Two large tryptophan rings and a few aliphatic side chains, bordered by glutamines, pose a double problem for a binder: it has to cover a greasy surface while accommodating the polar groups around it. That was the chemistry of this mostly helical site on Cmr5, a CRISPR type III-B/RAMP module-associated protein from Gammaproteobacteria.

Target sequence: MPPPGAAKSFARLWEAKMTKQPSLDQQRAAYAWQKVQALHPNIKSEYGKLAKGAPALIMNNGLMQTLAFYQDKKGDHYKELNQHIIDWLWERRPRRDEGVAPTFALMMDELVHEPDSYKYRKATEETLALLRWIRQLAAINQ

The starting design was a three-helix minibinder of 63 residues: GFLDRLFSNEGGFKELFERFKAYLAAKGQTIKSLTPEESNEEFLQTLMILEEADEEAEAAAAQ

The predicted pose of the binder on its target:
């Protein structure tokens, strides 16, 4: 049982947490931290370099072409970055398929068949917003 | 807010992590003592606390 003063402080923090939703940007940050800290140490440097360059590649070539380019590479850091982006976008889809694990093929199929350019543009913007956090957090040495 | 300053300030991410480590230390924890999922939750809490504190300070300054 926590000390009385600490219990009241924690209760207020928990109550605020329960009634206040984290902002989308806060959610991006927490997700990025989770994924970066779970990286195998051997690929963290290459993953960070990849994440630093990914925004420009997306802006120049498009989201789908970037994901496909990385998917064709052999290094684990490409697969990890691709999957981190895919997982994030999958969780934020307007329609959720409960229990379906996102794969590159499923994500590409959805993006290819998306008739609404607004939704594709939003997916691109969301990916760029996530990468802003990933590239910064991946550069931090623990 | 705090998050906006974070990307604008050269030392902002180092400050964020110093505060995160201090938050964990106050609870007897380190980043290494946590699973990634636990660390993610504590990191989110740190961000929410820092953003709320920054919003309060901005409101007071605008007074």
């Amino acid at each position: 049982m926590p000390p009385p003063g600490a219990a009241k402080s924690f209760a207020r923090l928990w109550e605020a947490k329960m009634t206040k939703q984290p902002s989308l940007d806060q959610q991006r940050a927490a997700y990025a931290w989770q994924k970066v800290q779970a990286l195998h140490p051997n690929i963290k440097s290459e993953y960070g370099k990849l994440a630093k360059g990914a925004p420009a590649l997306i802006m120049n070539n498009g989201l789908m072409q970037t994901l496909a380019f990385y998917q064709d590479k052999k290094g684990d850091h490409y697969k990890e970055l691709n999957q981190h982006i895919i997982d994030w976008l999958w969780e934020r889809r307007p329609r959720r398929d409960e229990g379906v694990a996102p794969t590159f093929a499923l994500m590409m199929d959805e993006l290819v068949h998306e008739p609404d350019s607004y939704k594709y543009r939003k997916a691109t913007e969301e990916t760029l917003a996530l990468l802003r956090w990933i590239r910064q957090l991946a550069a931090i040495n623990q | 807010g705090f998050l906006d300053r974070l990307f604008s300030n050269e030392g902002g991410f180092k400050e964020l992590f110093e505060r995160f480590k201090a938050y964990l230390a106050a609870k007897g924890q380190t980043i290494k003592s946590l699973t990634p999922e636990e660390s993610n939750e504590e990191f989110l809490q740190t961000l929410m606390i820092l953003e709320e504190a920054d919003e309060e300070a901005e409101a007071a300054a605008a007074q």

Each mutant was made from the running best. All structures and binding outcomes here were computed predictions, and none was measured in the lab.

## Mutant 1: L47V

L47V, in the binder's third helix, was predicted to be damaging. Leucine had rested against target Q26, whereas the shorter valine only grazed Q26 and A29. Binder M48 and E51 picked up contacts with Q26, but two contacts elsewhere disappeared. Valine's shorter reach and poorer fit to helices may both have mattered.

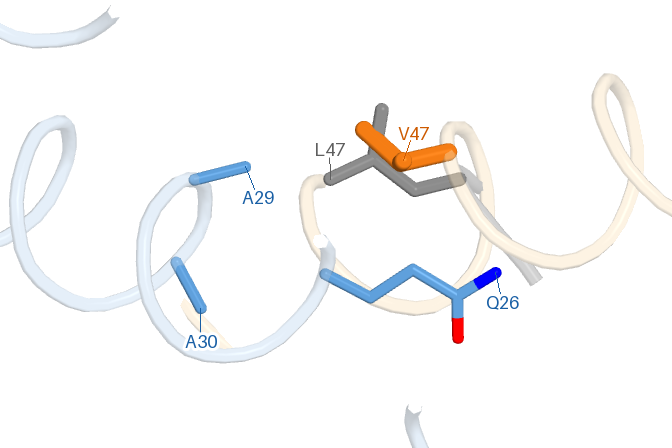
L47V, with the old side chain in gray, the new one in orange, and target Q26, A29 and A30 in blue. Here and below, any dashes link polar atoms that lie close in one sampled model; the text counts only contacts that most of the models share.

## Mutant 2: E51D

The E51D mutant was expected to be a stronger binder and became the running best. Glutamate, on the third helix, had only brushed target Q26, while aspartate hydrogen-bonded to it. The shorter side chain probably held the same charge in a better position, although binder E55 lost its salt bridge to target K20.

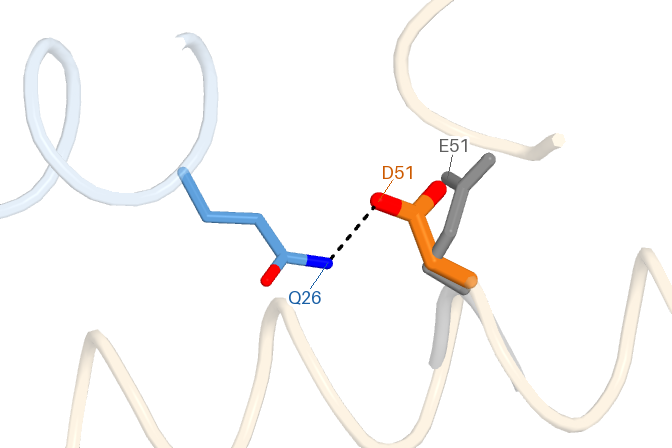
E51D beside target Q26.

## Mutant 3: S39Q

S39Q, early in the third helix, was predicted to be severely damaging. Serine had hydrogen-bonded to target W33, and with glutamine the binder could not be placed reliably. Glutamine can also form hydrogen bonds, so its extra length was the likelier problem.

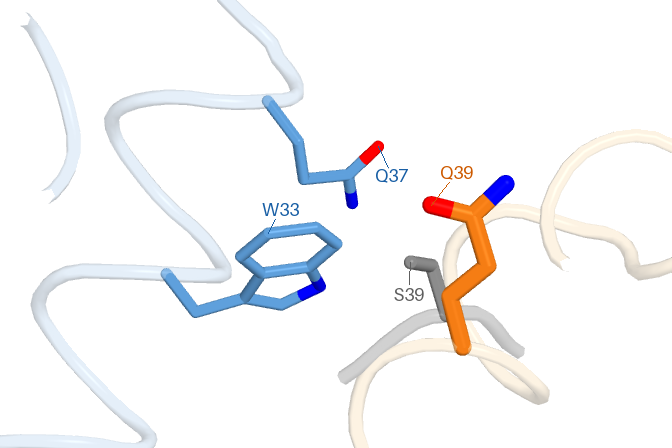
S39Q with target W33 and Q37.

## Mutant 4: F17Y

With F17Y in the second helix, the design was expected to be a much weaker binder. Phenylalanine had touched target W33, L137 and I140, but tyrosine kept only I140. Binder D4 also came near target D25, a like charge. The added hydroxyl may have been hard to accommodate on a rigid ring.

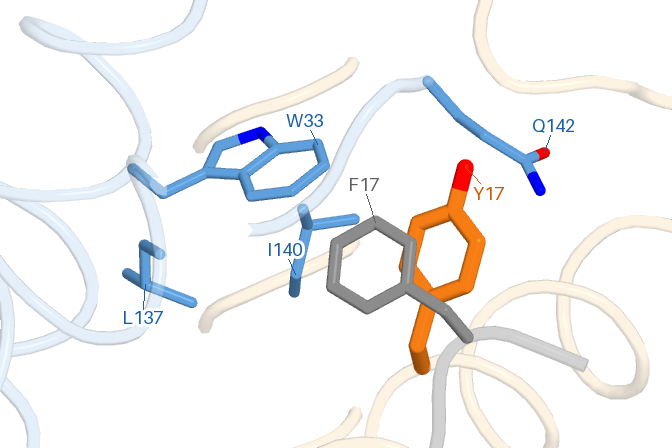
F17Y among target W33, L137 and I140.

## Mutant 5: L47Y

L47Y was predicted to be highly damaging. Leucine's contact with target Q26 gave way to a complex with no dependable arrangement. Since both a smaller and a larger side chain had fared worse, this position seemed to suit leucine's size and shape.

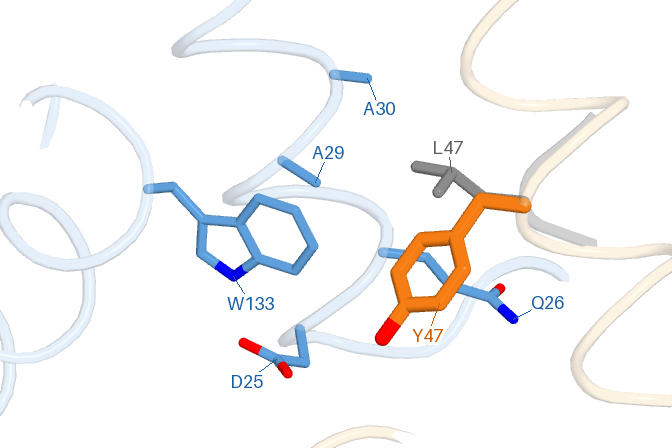
L47Y laid onto the earlier design's pose, near target Q26, A29 and W133.

## Mutant 6: F43A

F43A, in the third helix, was expected to give a far weaker binder. The ring had lain against target A29, W33 and L137, and without it the binding mode was uncertain. Alanine's lone methyl group presumably left that hydrophobic patch unfilled.

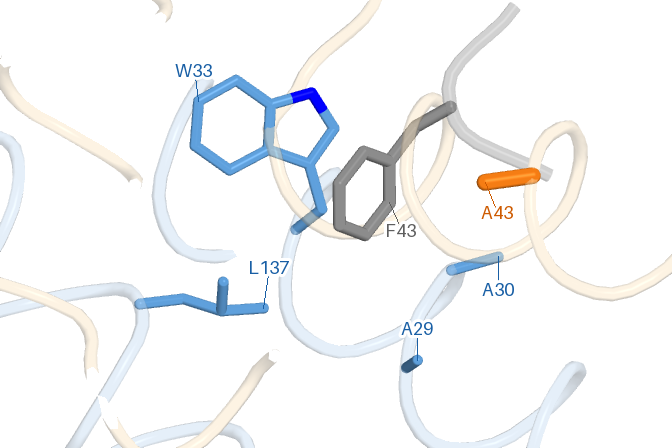
F43A overlaid on the earlier pose, with target A29, W33 and L137.

## Mutant 7: F7V

In the first helix, F7V was predicted to do heavy damage. Phenylalanine had leaned on target R132 and W133, while the valine mutant had no convincing placement. A broad ring can cover arginine and tryptophan surfaces that a short, branched side chain probably could not reach.

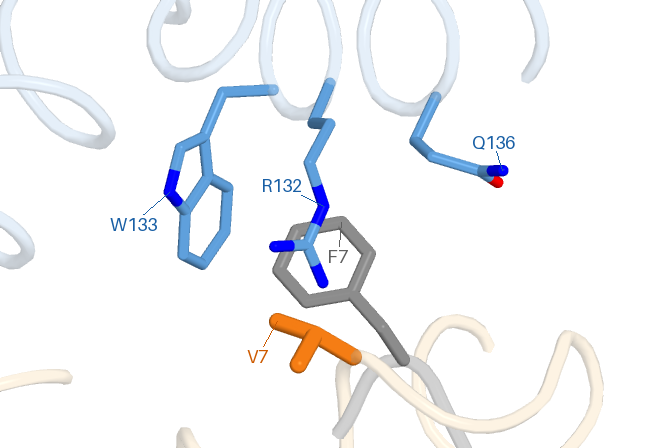
F7V on the earlier pose, facing target R132, W133 and Q136.

## Mutant 8: L44V

A weaker binder was expected from L44V, in the third helix. Leucine had spanned target P22, Q26 and A30, and valine let go of Q26. A new hydrogen bond from binder S39 to target Q37 apparently could not offset that loss and the separation of binder P36 from target A38.

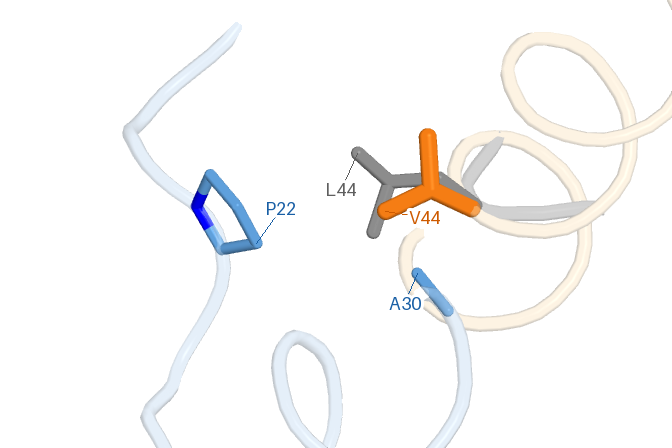
L44V near target P22 and A30, with the old binder laid onto the new pose.

## Mutant 9: F43H

F43H was predicted to be very damaging. No trustworthy complex replaced the one in which phenylalanine met target A29, W33 and L137. Histidine kept a ring, but a smaller and more polar one, suggesting that this patch needed hydrophobic bulk.

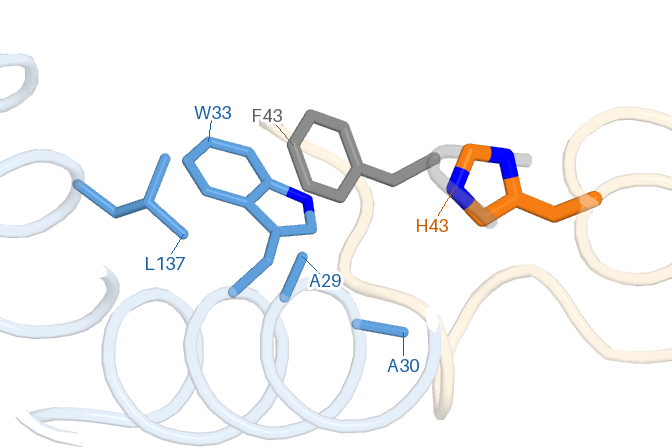
F43H superimposed on the earlier pose, with target A29, W33 and L137.

## Mutant 10: F7R

The F7R mutant was expected to bind far more weakly. Phenylalanine had covered target R132 and W133, but arginine left the binder's position unresolved. It offered plenty of length, yet may have brought a positive charge too close to R132.

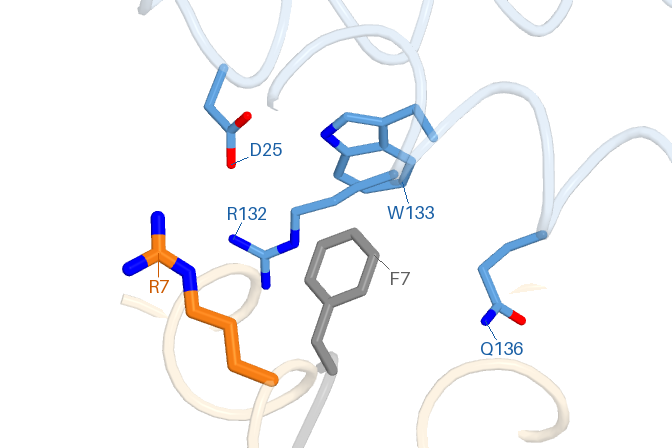
F7R set onto the earlier pose, near target R132, W133 and Q136.

## Mutant 11: L3I

L3I, in the first helix, was predicted to be tolerated, with no gain, and was not kept. Isoleucine held on to target Q26 and W133 but dropped D25, and binder L47 slipped off Q26. Neither lost contact appeared decisive.

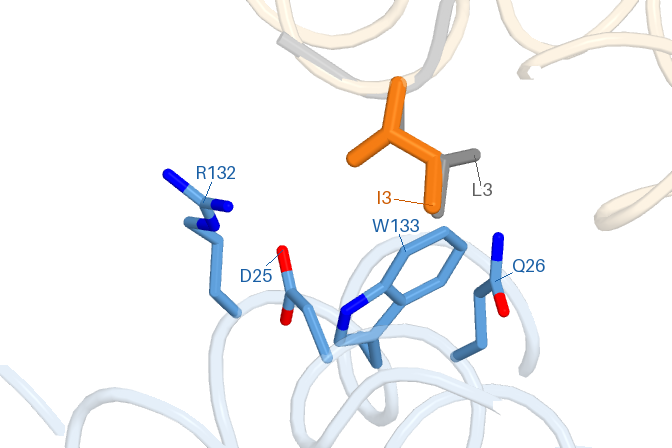
L3I with target D25, Q26 and W133, the old binder laid onto the new pose.

## Mutant 12: M48N

M48N, in the third helix, was predicted to be strongly damaging. Methionine had sat against target P22, whereas asparagine only skimmed target T19 and Q26. A short polar amide was probably a poor substitute for a flexible, greasy chain beside the proline ring.

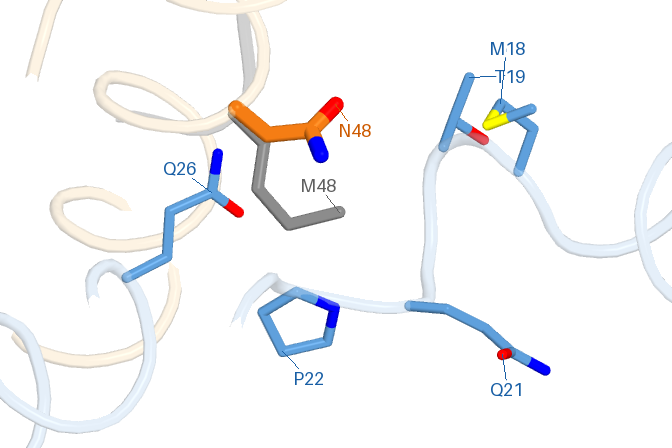
M48N near target T19, P22 and Q26.

## Mutant 13: F7M

F7M was expected to weaken binding, though less than valine or arginine had. Methionine preserved the contacts with target R132 and W133, but binder F13 and F17 both lost target L137, and binder P36 lost target A38. A long hydrophobic chain seemed only a partial stand-in for the ring.

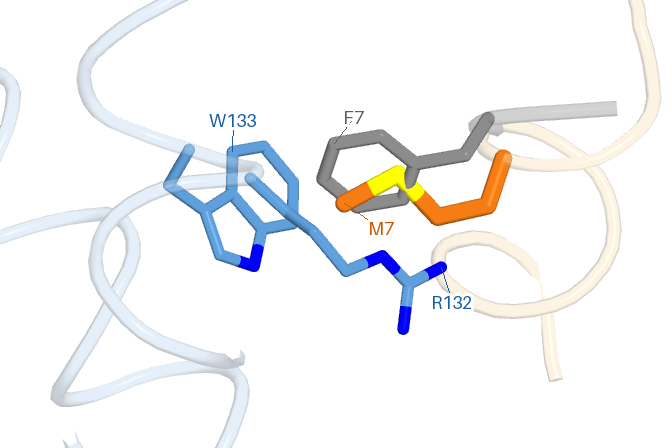
F7M against target R132 and W133, with the old binder overlaid on the new pose.

## Mutant 14: F17K

F17K was predicted to be highly advantageous and joined E51D in the running best. Lysine stayed against target I140 and hydrogen-bonded to its backbone, while contacts with target W33 and L137 disappeared, as did binder S39's bond to W33. Tyrosine had shed the same two packing contacts, so the difference plausibly lay in lysine's flexible stem delivering an amine to the backbone.

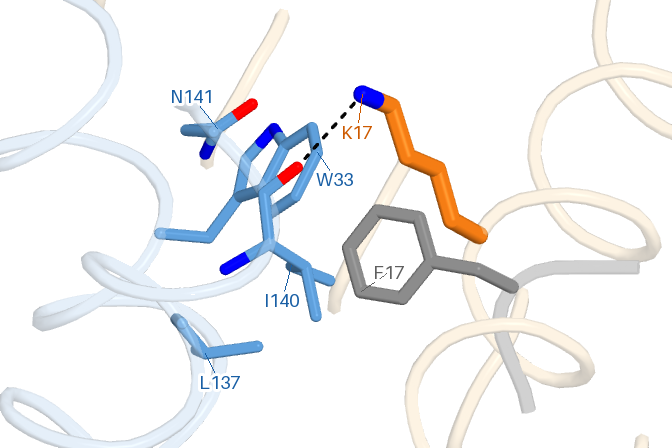
F17K among target W33, L137, I140 and N141.

## Mutant 15: E37K

The charge reversal E37K, near the start of the third helix, was predicted to be neutral and was left behind. Both side chains made only glancing contact with target Q34, so their charge probably had little to act on.

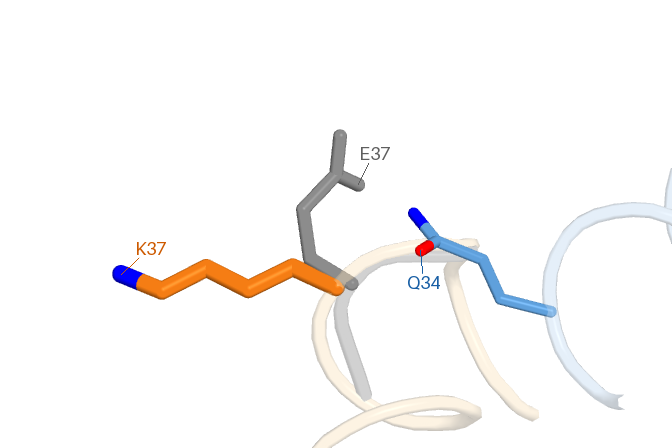
E37K beside target Q34.

## Mutant 16: N40G

N40G, in the third helix, was expected to make a stronger binder and was carried forward. Asparagine had touched target A30 and Q34, hydrogen-bonding to the latter, while glycine hardly reached either. However, binder P36 now met target Q37 and A38, and binder S39 regained its bond to target W33. Removing the side chain may have let the helix settle better.

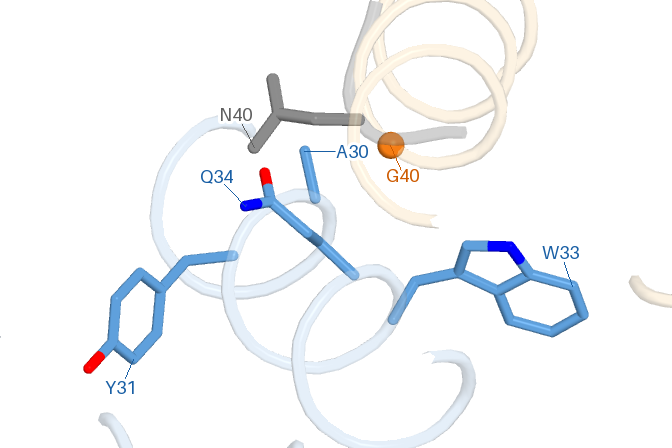
N40G facing target A30, W33 and Q34.

## Mutant 17: G40A

G40A was predicted to be tolerated without improvement, so glycine stayed. Alanine made firmer contact with target Q34, while binder L47 lost target Q26. This suggested that small size mattered here more than glycine's unusual flexibility.

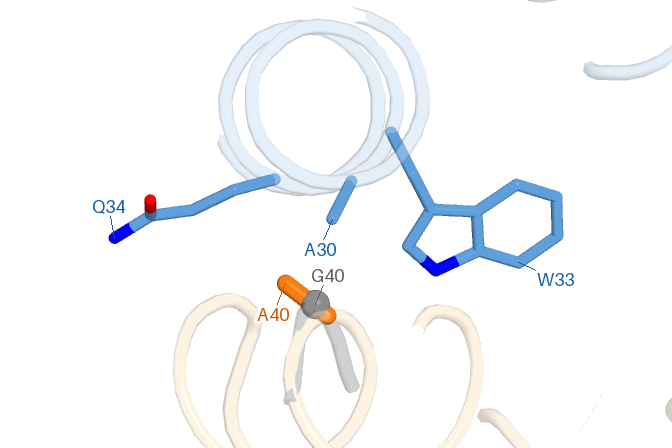
G40A with target A30, W33 and Q34.

## Mutant 18: E52R

With E52R, late in the third helix, binding was expected to stay about the same, and the running best stood. Glutamate had formed a salt bridge with target K20, and arginine found no lasting partner. Salt bridges at an interface's edge often add little because water competes for both charges, as it may have here.

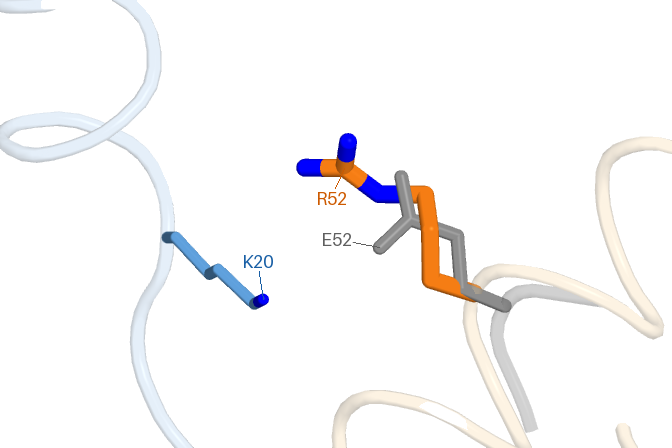
E52R near target K20.

## Mutant 19: L3F

L3F was predicted to make little difference and was not adopted. Phenylalanine touched target D25, Q26 and W133, just as leucine had. With three hydrophobic side chains faring alike, the position seemed forgiving about shape.

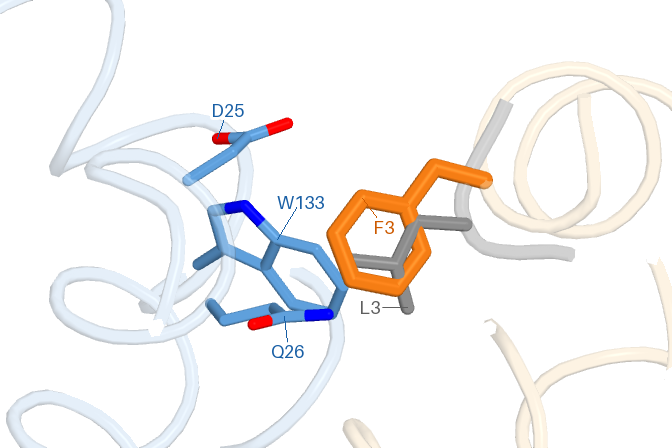
L3F beside target D25, Q26 and W133.

## What the predictions favored

The overall best, E51D+F17K+N40G, had a confidently modelled interface and was expected to be a far stronger binder than the start.

Its sequence: GFLDRLFSNEGGFKELKERFKAYLAAKGQTIKSLTPEESGEEFLQTLMILDEADEEAEAAAAQ

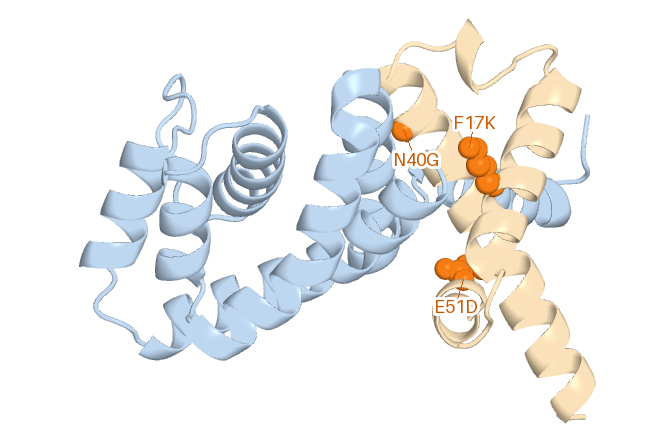
The final complex, with the target in pale blue, the binder in pale orange, and the side chains that differ from the start as orange spheres.

The predictions favored phenylalanine at binder positions 7 and 43, against target W133 and W33 respectively. Binder L6, F13, F20 and I31 also covered these tryptophans but were never varied. Near target P22 and Q26, binder L44, L47 and M48 outperformed every replacement tried.

Around that hydrophobic core, the favored binder residues were aspartate at 51, bonding to target Q26, serine at 39, glycine or alanine at 40, and lysine at 17. In the final model, this lysine lay against target W33 and I140 and hydrogen-bonded to N141 and the I140 backbone. Binder position 3 accepted other hydrophobic residues, and 37 and 52 accepted charge reversal.

The predictions argued against shrinking the binder's core side chains or making positions 7, 43 and 48 polar, and against glutamine at 39 or tyrosine at 17 or 47.